# Redesigning a minibinder for a Pseudonocardia DUF402 protein

The target was a DUF402 domain-containing protein from Pseudonocardia, possibly a single domain of it.

Target sequence: MHPPKTQTFDPGRGVQIDTKGTHREIATLREETWGLYLSRPVVARPNAWWIETWVLPELGVCLSDWRWRPGHERDQDVYVDVAAITREGRRLHMTDLYLDLVVRRGRGTDVIDVDEFVAAVSQGLLGTDLAEYALERSHAVLDGLVRHDHDHVAWLASLGIDLGPRDRPEAGRD

Starting minibinder: RRRRRRRRRRRRFQRRLILEFIKEYGKNPGFDDSDIQEIFEYFFELRLGPRDGSSRRFFRFARRILRR

Predicted complex (target, then binder):
Amino acid sequence: MHPPKTQTFDPGRGVQIDTKGTHREIATLREETWGLYLSRPVVARPNAWWIETWVLPELGVCLSDWRWRPGHERDQDVYVDVAAITREGRRLHMTDLYLDLVVRRGRGTDVIDVDEFVAAVSQGLLGTDLAEYALERSHAVLDGLVRHDHDHVAWLASLGIDLGPRDRPEAGRD
Amino acid sequence: RRRRRRRRRRRRFQRRLILEFIKEYGKNPGFDDSDIQEIFEYFFELRLGPRDGSSRRFFRFARRILRR
């Protein structure tokens, strides 16, 4: 079992430093009162070619919307990482807390990677305080989604969070 | 208001019980991934009530640990 993984979002340099330390150049980045919106190409994965990300520090989550390559489509509208997110100036540091949610907008939400969370807690890789935080955040997110019929846009709007305009290029236009 | 406060207290209690369960039995070969997944599914559906044997076993464990 690996220890918690961390990535950094650096608006000043326009990069995301991923969990492996790779610097990913961001195509579109917007600093918002609620956090960060960013989009970038995905070049090193066989199943996706674009990703949009909303980093929401006060909610303790990061939302991702992947553009799947043909034949790799997933029944997933938004992937939610439960995370400890800290600020360092304009930079955001995000530590993954193992629990994730898969949202199917208007249809349902699954909590996933429970086995990884349990292993991390039982092996002492995730301390009791962060484990309790991850559970509390997962509950709050799921509770909000259930109240809004799994429409994450409506849920976030009820919290005063406007996700804003999207940078979503069309597939196969090159 | 009293319902909201009781719900928050119950949820905090449930979170602590699940973490104690993981610490005591997460490495126990007698519990497999399906047992743990079922308890978490019960937990995230947020309401108490027996569904099958796994839920009753979790609550028996909870009572025993809290007395210790």
């Amino acid at each position: 079992m690996h220890p918690p993984k961390t990535q950094t979002f650096d608006p000043g340099r326009g990069v995301q430093i991923d969990t492996k330390g790779t610097h990913r150049e961001i195509a579109t980045l917007r600093e918002e009162t609620w956090g960060l919106y960013l989009s970038r190409p995905v070049v090193a994965r066989p199943n996706a070619w674009w990703i949009e990300t909303w980093v929401l520090p006060e909610l303790g989550v990061c939302l991702s919307d992947w553009r799947w390559r043909p034949g790799h489509e997933r029944d997933q509208d938004v992937y939610v990482d439960v995370a400890a997110i800290t600020r360092e100036g304009r930079r955001l540091h995000m530590t993954d807390l193992y629990l994730d949610l898969v949202v199917r907008r208007g249809r349902g939400t699954d909590v996933i990677d429970v086995d990884e969370f349990v292993a991390a807690v039982s092996q002492g890789l995730l301390g009791t305080d962060l484990a309790e935080y991850a559970l509390e955040r997962s509950h709050a997110v799921l509770d909000g989604l259930v109240r809004h019929d799994h429409d994450h846009v409506a849920w976030l709007a009820s919290l005063g969070i406007d996700l804003g305009p999207r940078d979503r290029p069309e597939a196969g236009r090159d | 208001r009293r319902r909201r406060r009781r719900r928050r207290r119950r949820r905090r209690f449930q979170r602590r019980l699940i973490l104690e369960f993981i610490k005591e039995y997460g490495k126990n070969p007698g519990f497999d991934d399906s047992d743990i997944q079922e308890i978490f599914e019960y937990f995230f559906e947020l309401r108490l009530g027996p569904r099958d044997g796994s839920s009753r076993r979790f609550f028996r464990f909870a009572r025993r640990i809290l007395r210790r």

Every structure and binding change here was predicted by a computational model, and none was measured.

## The binder's two contacting helices

Round 1 made four replacements in the binder: Arg15→Glu, Leu19→Pro, Gly26→Ala and Phe40→Tyr. Their predicted effect on binding was strongly negative, and the model could not place the variant reliably. Leu19 had rested against the target's Glu132 and Leu135, and proline there probably disrupted helix 1. Glu15 also put a negative charge near the target's Glu136, while Tyr40 brought a hydroxyl to its hydrophobic Val114, Phe117 and Val118.

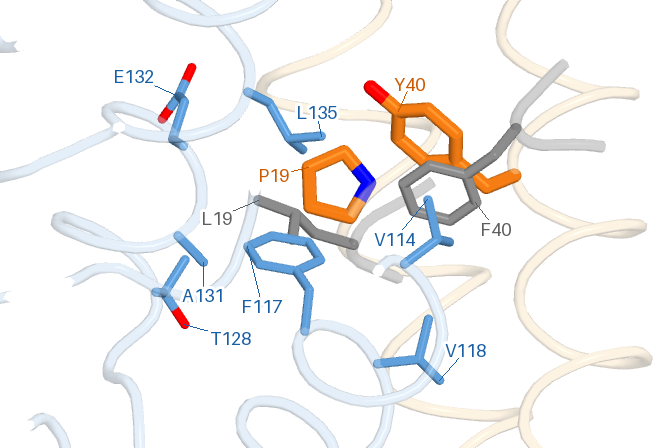
Leu19→Pro and Phe40→Tyr laid onto the earlier pose near the target's Phe117 and Leu135, with old side chains gray, new ones orange and target residues blue. These views use one predicted model apiece and draw its polar contacts as dashes; some don't hold up in repeat predictions, and the text doesn't count them.

Round 2 tried Lys23→Leu and Phe43→Tyr. The model suggested that the pair raised affinity, and it became the best design so far. Lys23 had only grazed the target's Thr128, whereas leucine packed against Val121, a natural hydrophobic partner. Tyr43 kept phenylalanine's packing on the target's His139 and also leaned on Leu135, hydrogen-bonding to its backbone. Either change could have outweighed the loss of the binder's Arg11 salt bridge to Asp143.

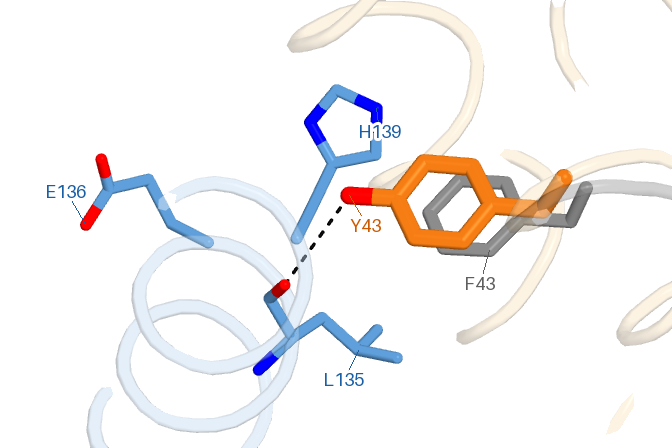
Phe43→Tyr with the target's Leu135, Glu136 and His139.

With Arg16→Tyr and Ile18→Trp, round 3's variant was predicted to associate far less readily than the best design so far. No dependable pose emerged. Tyrosine could not replace Arg16's salt bridge to the target's Glu132, and tryptophan may have been too bulky where Ile18 had just brushed Leu135.

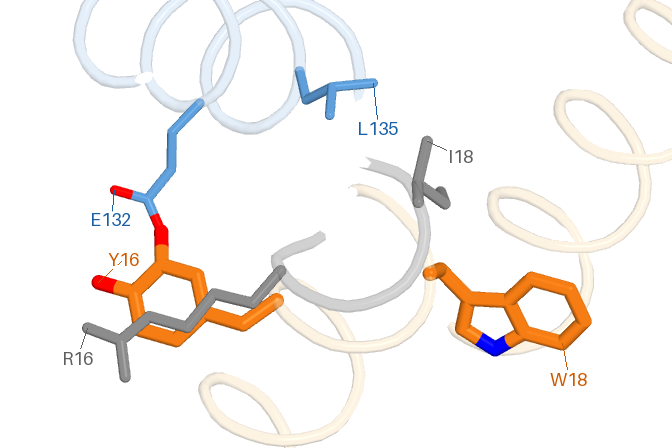
Arg16→Tyr and Ile18→Trp beside the target's Glu132 and Leu135.

## The hydrophobic patch around the target's Phe117 and Leu135

Round 4 paired Gln37→Glu with Phe40→Ile. The computed effect on binding was heavily unfavorable, and the binder's placement became uncertain. Phe40 had spanned the target's Val114, Phe117, Val118 and Leu135, a patch the smaller isoleucine may have covered poorly in this setting. Gln37 had no stable contact, though glutamate there might have been repelled by the target's Asp115.

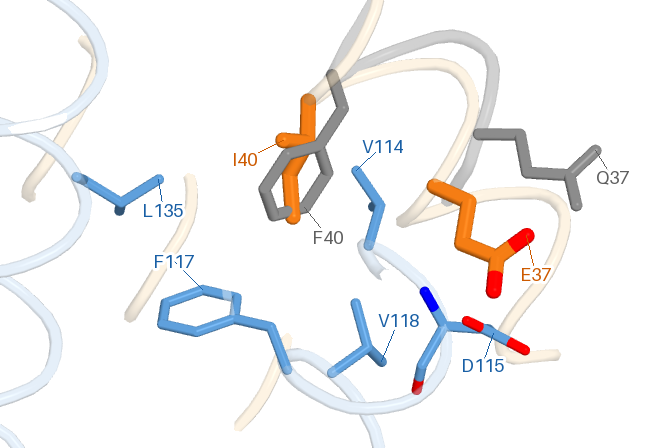
Phe40→Ile and Gln37→Glu near the target's Val114, Asp115, Phe117 and Val118.

In round 5, Arg11→Ala and Leu19→His left predicted affinity much lower, with no convincing pose. Arg11 had lain against the target's His139, which alanine would struggle to reach. Leu19 had nestled among Ala131, Glu132 and Leu135, and a polar ring probably suited that largely hydrophobic spot badly.

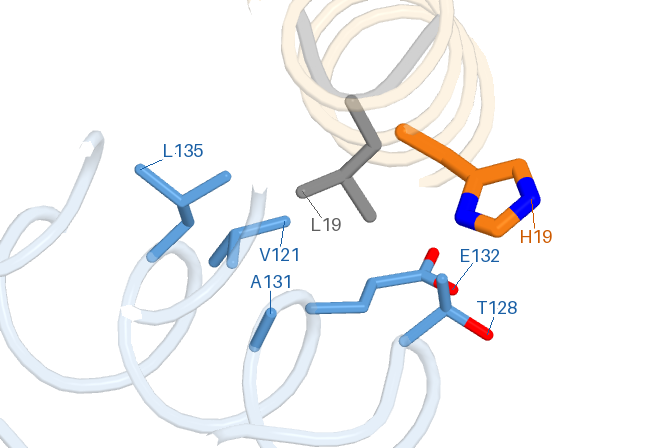
Leu19→His laid onto the earlier pose, among the target's Ala131, Glu132 and Leu135.

Round 6 combined Arg7→Tyr, Glu24→Asp, Phe40→Ile and Asp52→Arg. The variant was expected to bind far less readily, and its position was unresolved. Removing Arg7 should have eased a repulsion with the target's Arg147, and neither Glu24 nor Asp52 had held a contact. That left the shrinking of Phe40 as a suspect, though not an isolated one.

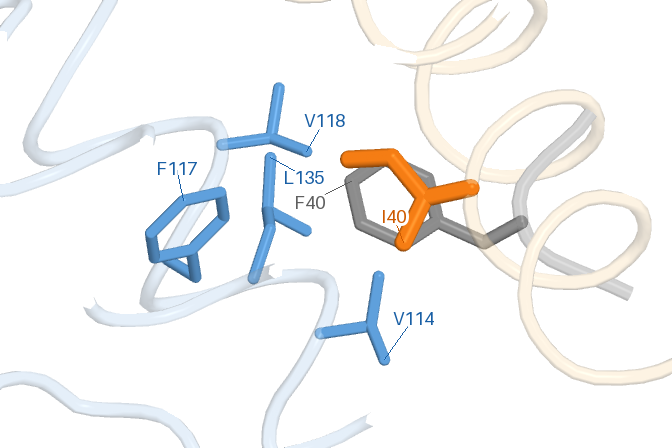
Phe40→Ile facing the target's Val114, Phe117, Val118 and Leu135.

## The surface around the target's His139

Round 7 introduced Ile18→Leu, Ile39→Val, Tyr43→Phe and Phe44→Leu. The modelled effect on binding was sharply negative. Phe44 had reached the target's Val111, Ser138, His139 and Leu142, but here leucine held only His139. Phe43 lost tyrosine's packing and its hydrogen bond to Leu135, while Val39 stayed clear of the target. Leu18 did settle against Leu135, and Arg11 regained its salt bridge to Asp143, but Arg15 lost one to Glu132. Thinner packing along helix 2 plausibly outweighed the gains.

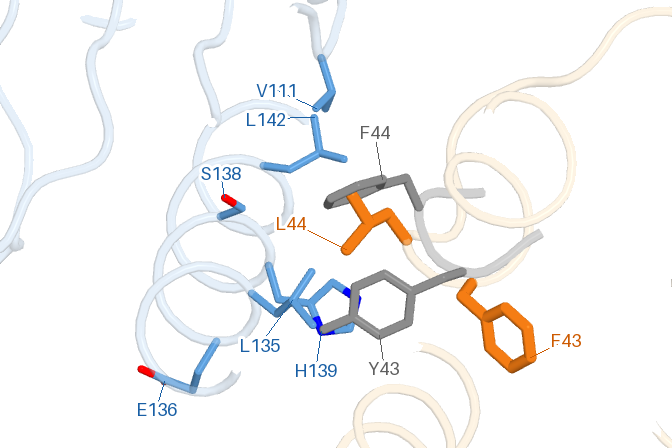
Phe44→Leu and Tyr43→Phe with the target's Val111, Leu135, His139 and Leu142.

For round 8's Arg4→Glu, Phe40→Ile and Tyr43→Phe, the model suggested a steep drop in affinity. Ile40 retained only the target's Val114, giving up Phe117, Val118 and Leu135. Phe43 still packed on Leu135 and His139 but lacked the hydroxyl for tyrosine's hydrogen bond. Position 4 made no lasting contact either way, so weaker anchoring of helix 2 seemed the likelier cause.

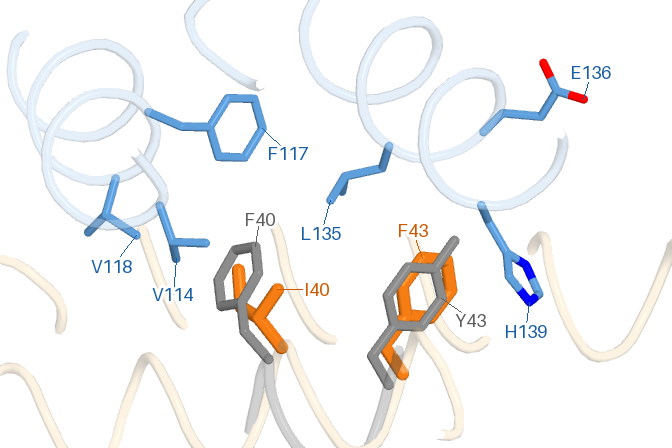
Phe40→Ile and Tyr43→Phe near the target's Val114, Phe117, Leu135 and His139.

Round 9 brought Arg11→Leu, Glu41→Arg and Tyr42→Glu. This variant was predicted to associate more readily, and all three replacements were carried forward. Leu11 packed against the target's His139 as arginine had, without the charge, while positions 41 and 42 had no consistent contact before or after. Elsewhere, the binder's Arg7 gained a salt bridge to Asp143, and Tyr43 a backbone hydrogen bond to His139. These indirect gains may have mattered, since the replaced residues' own contacts explained little.

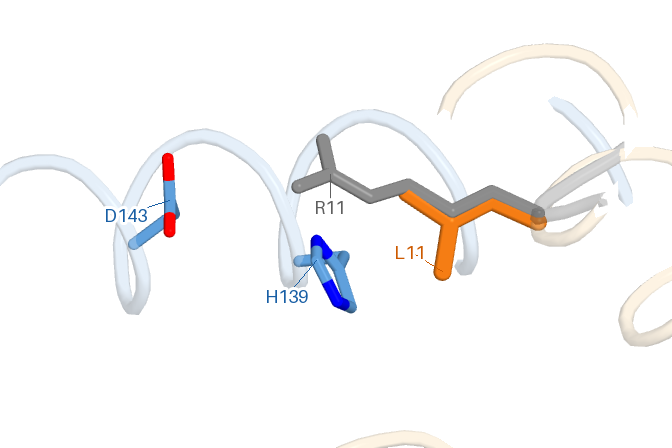
Arg11→Leu beside the target's His139 and Asp143.

Round 10 tested Gln37→Glu with Phe44→Leu. The predicted effect on binding was a large loss, and the model found no trustworthy arrangement. Leucine may have underfilled Phe44's site among the target's Val111, Ser138, His139 and Leu142 in this background. Glu37 was also shared with round 4, so its charge remained an alternative explanation.

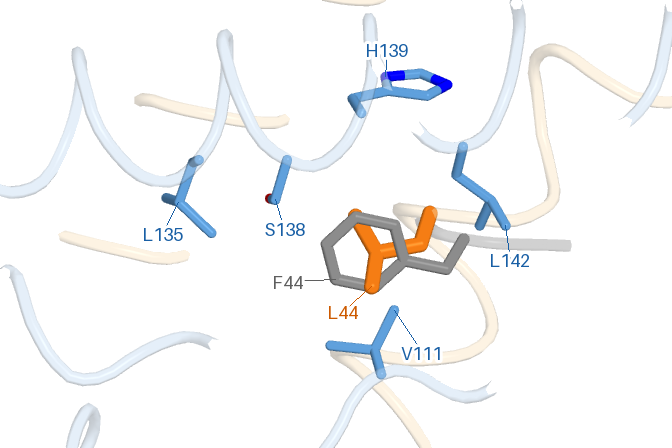
Phe44→Leu among the target's Val111, Ser138, His139 and Leu142.

In round 11, Ile22→Thr, Tyr43→Asn and Leu48→Met left computed affinity far lower and the pose in doubt. Ile22 had packed on the target's Val118, Val121 and Ser122, and Tyr43 on Leu135 and His139. Smaller, polar side chains probably stripped hydrophobic contact from both helices at once. Leu48, in a loop, had not engaged the target steadily.

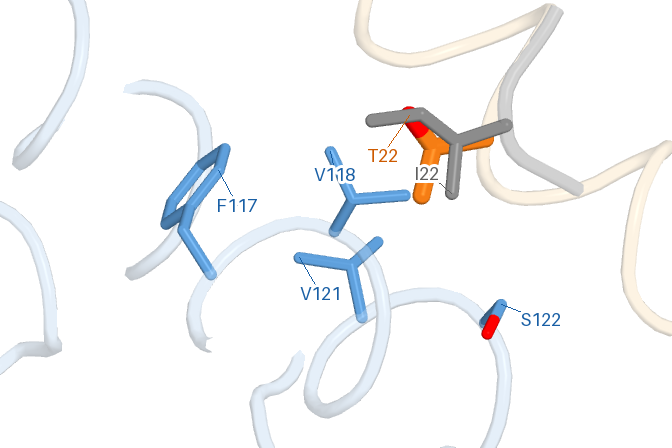
Ile22→Thr with the target's Phe117, Val118, Val121 and Ser122.

## Along helix 2 and its neighbors

Round 12 combined Ile36→Val, Phe40→Ile, Phe44→Leu and Leu46→Phe. The variant was expected to bind more readily and became the best design so far. Val36 stayed on the target's Val118, Ile40 held Val114, Phe117 and Leu135, and Leu44 held Val111, Ser138 and His139. Phe46 merely skimmed His139. Although the binder's Tyr43 lost its hydrogen bonds, Leu19 now reached Phe117 and Val121, and Gln37 met Asp115.

Ile40 and Leu44 had previously appeared only separately, in variants that fared badly. Shrinking neighboring side chains together may have let the binder settle closer, where shrinking just one left a gap. The other two replacements, or those inherited from round 9, could also have contributed.

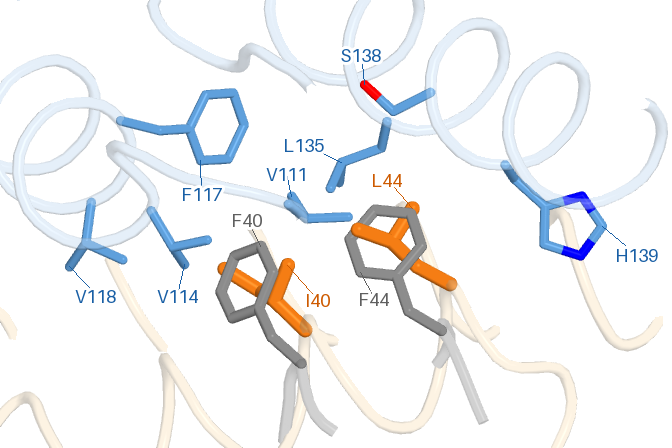
Phe44→Leu and Phe40→Ile against the target's Val111, Val114, Phe117, Leu135 and His139.

Round 13 made Asp33→Glu, Val36→Ala and Glu45→Phe. The modelled effect on binding was negative. Glu33 reached the target's Val118 better than aspartate had, Ala36 still touched it, and Phe45 turned a glancing contact with Leu142 into packing on both Val111 and Leu142. However, the binder's Arg16 lost its salt bridge to Glu132, and Leu19 left Phe117 and Val121. Gains along helix 2 apparently came at helix 1's expense.

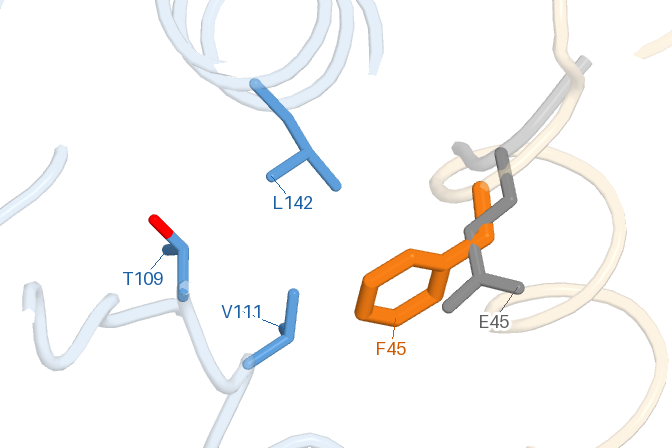
Glu45→Phe near the target's Thr109, Val111 and Leu142.

With round 14's Leu11→Ala, Arg15→Lys and Leu44→Thr, the model suggested much weaker affinity and could not settle on a pose. Arg15 had formed a salt bridge with the target's Glu132 while lying across Leu135 and Glu136; lysine kept the charge but perhaps not the fit. Threonine offered less hydrophobic surface than Leu44 had presented to Val111, Ser138 and His139. Leu11 had had only a faint contact with His139 to lose.

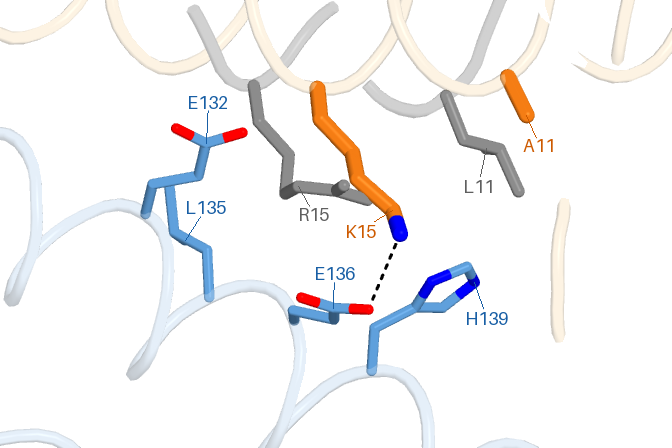
Arg15→Lys and Leu11→Ala with the target's Glu132, Leu135, Glu136 and His139.

Round 15 tried Arg1→Ser, Asp33→Leu and Leu48→Pro. The variant was predicted to associate about as readily as the best design so far, and was not kept. Position 1 stayed out of contact, while Leu33 packed on the target's Val118, which aspartate had scarcely reached. Unlike leucine, Pro48 engaged the target, resting on His139 with a backbone hydrogen bond to Arg147. The binder's Leu19 again lost Phe117 and Val121, which may have cancelled these gains.

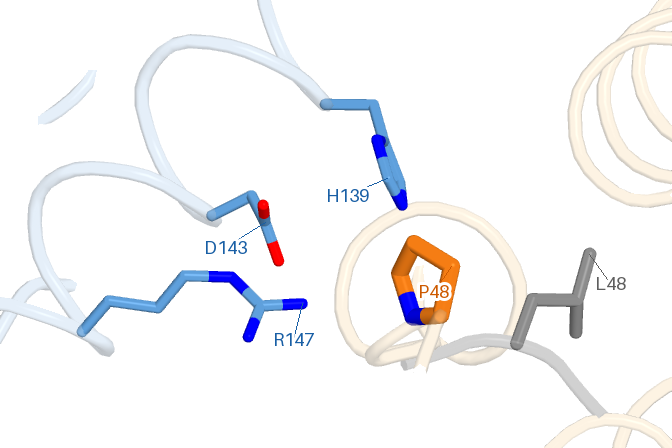
Leu48→Pro near the target's His139, Asp143 and Arg147, with the old binder laid onto the new pose.

## The resulting complex

The best design overall came from round 12 and carried the replacements from rounds 2, 9 and 12. It was predicted to bind far better than the starting design, with a confidently modelled interface.

Final sequence: RRRRRRRRRRLRFQRRLILEFILEYGKNPGFDDSDVQEIIREYLEFRLGPRDGSSRRFFRFARRILRR

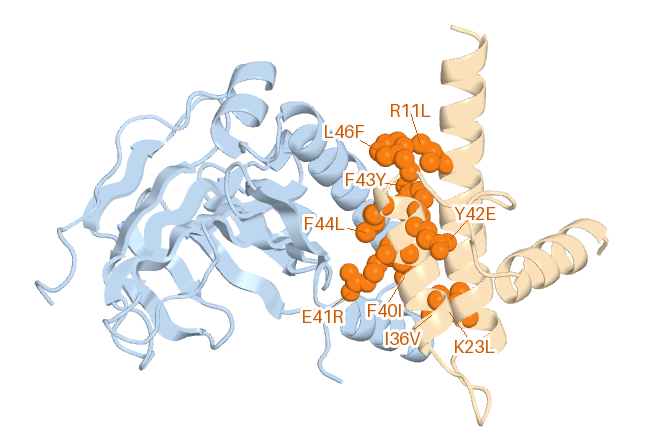
The whole final complex, with the target pale blue, the binder pale orange and side chains that differ from the start as orange spheres.

## What this target wants from a binder

The predictions favored a hydrophobic face built from two helices. On binder helix 1, Leu19 sat centrally against the target's Phe117, Val121, Ala131 and Leu135, with Ile22 and Leu23 covering the area around Val121. Beside them, Arg15 and Arg16 supplied positive charge for the target's Glu132.

On helix 2, the predictions favored Val36 against the target's Val118, Ile40 against Val114, Phe117 and Leu135, and Leu44 against Val111, Ser138 and His139. Tyr43 provided a ring across Leu135 and His139, neutral Gln37 lay beside Asp115, and Arg41 ended up hydrogen-bonded to the backbone of Val111.

The predictions argued against proline at binder position 19, polar side chains at 19, 22 or 44, glutamate at 37, and giving up Arg15, Arg16 or Tyr43, though each was tested only alongside other changes. They favored smaller hydrophobic residues at 40 and 44 only as a pair, and did not reward extra contacts at the rim when Leu19's packing was lost in exchange.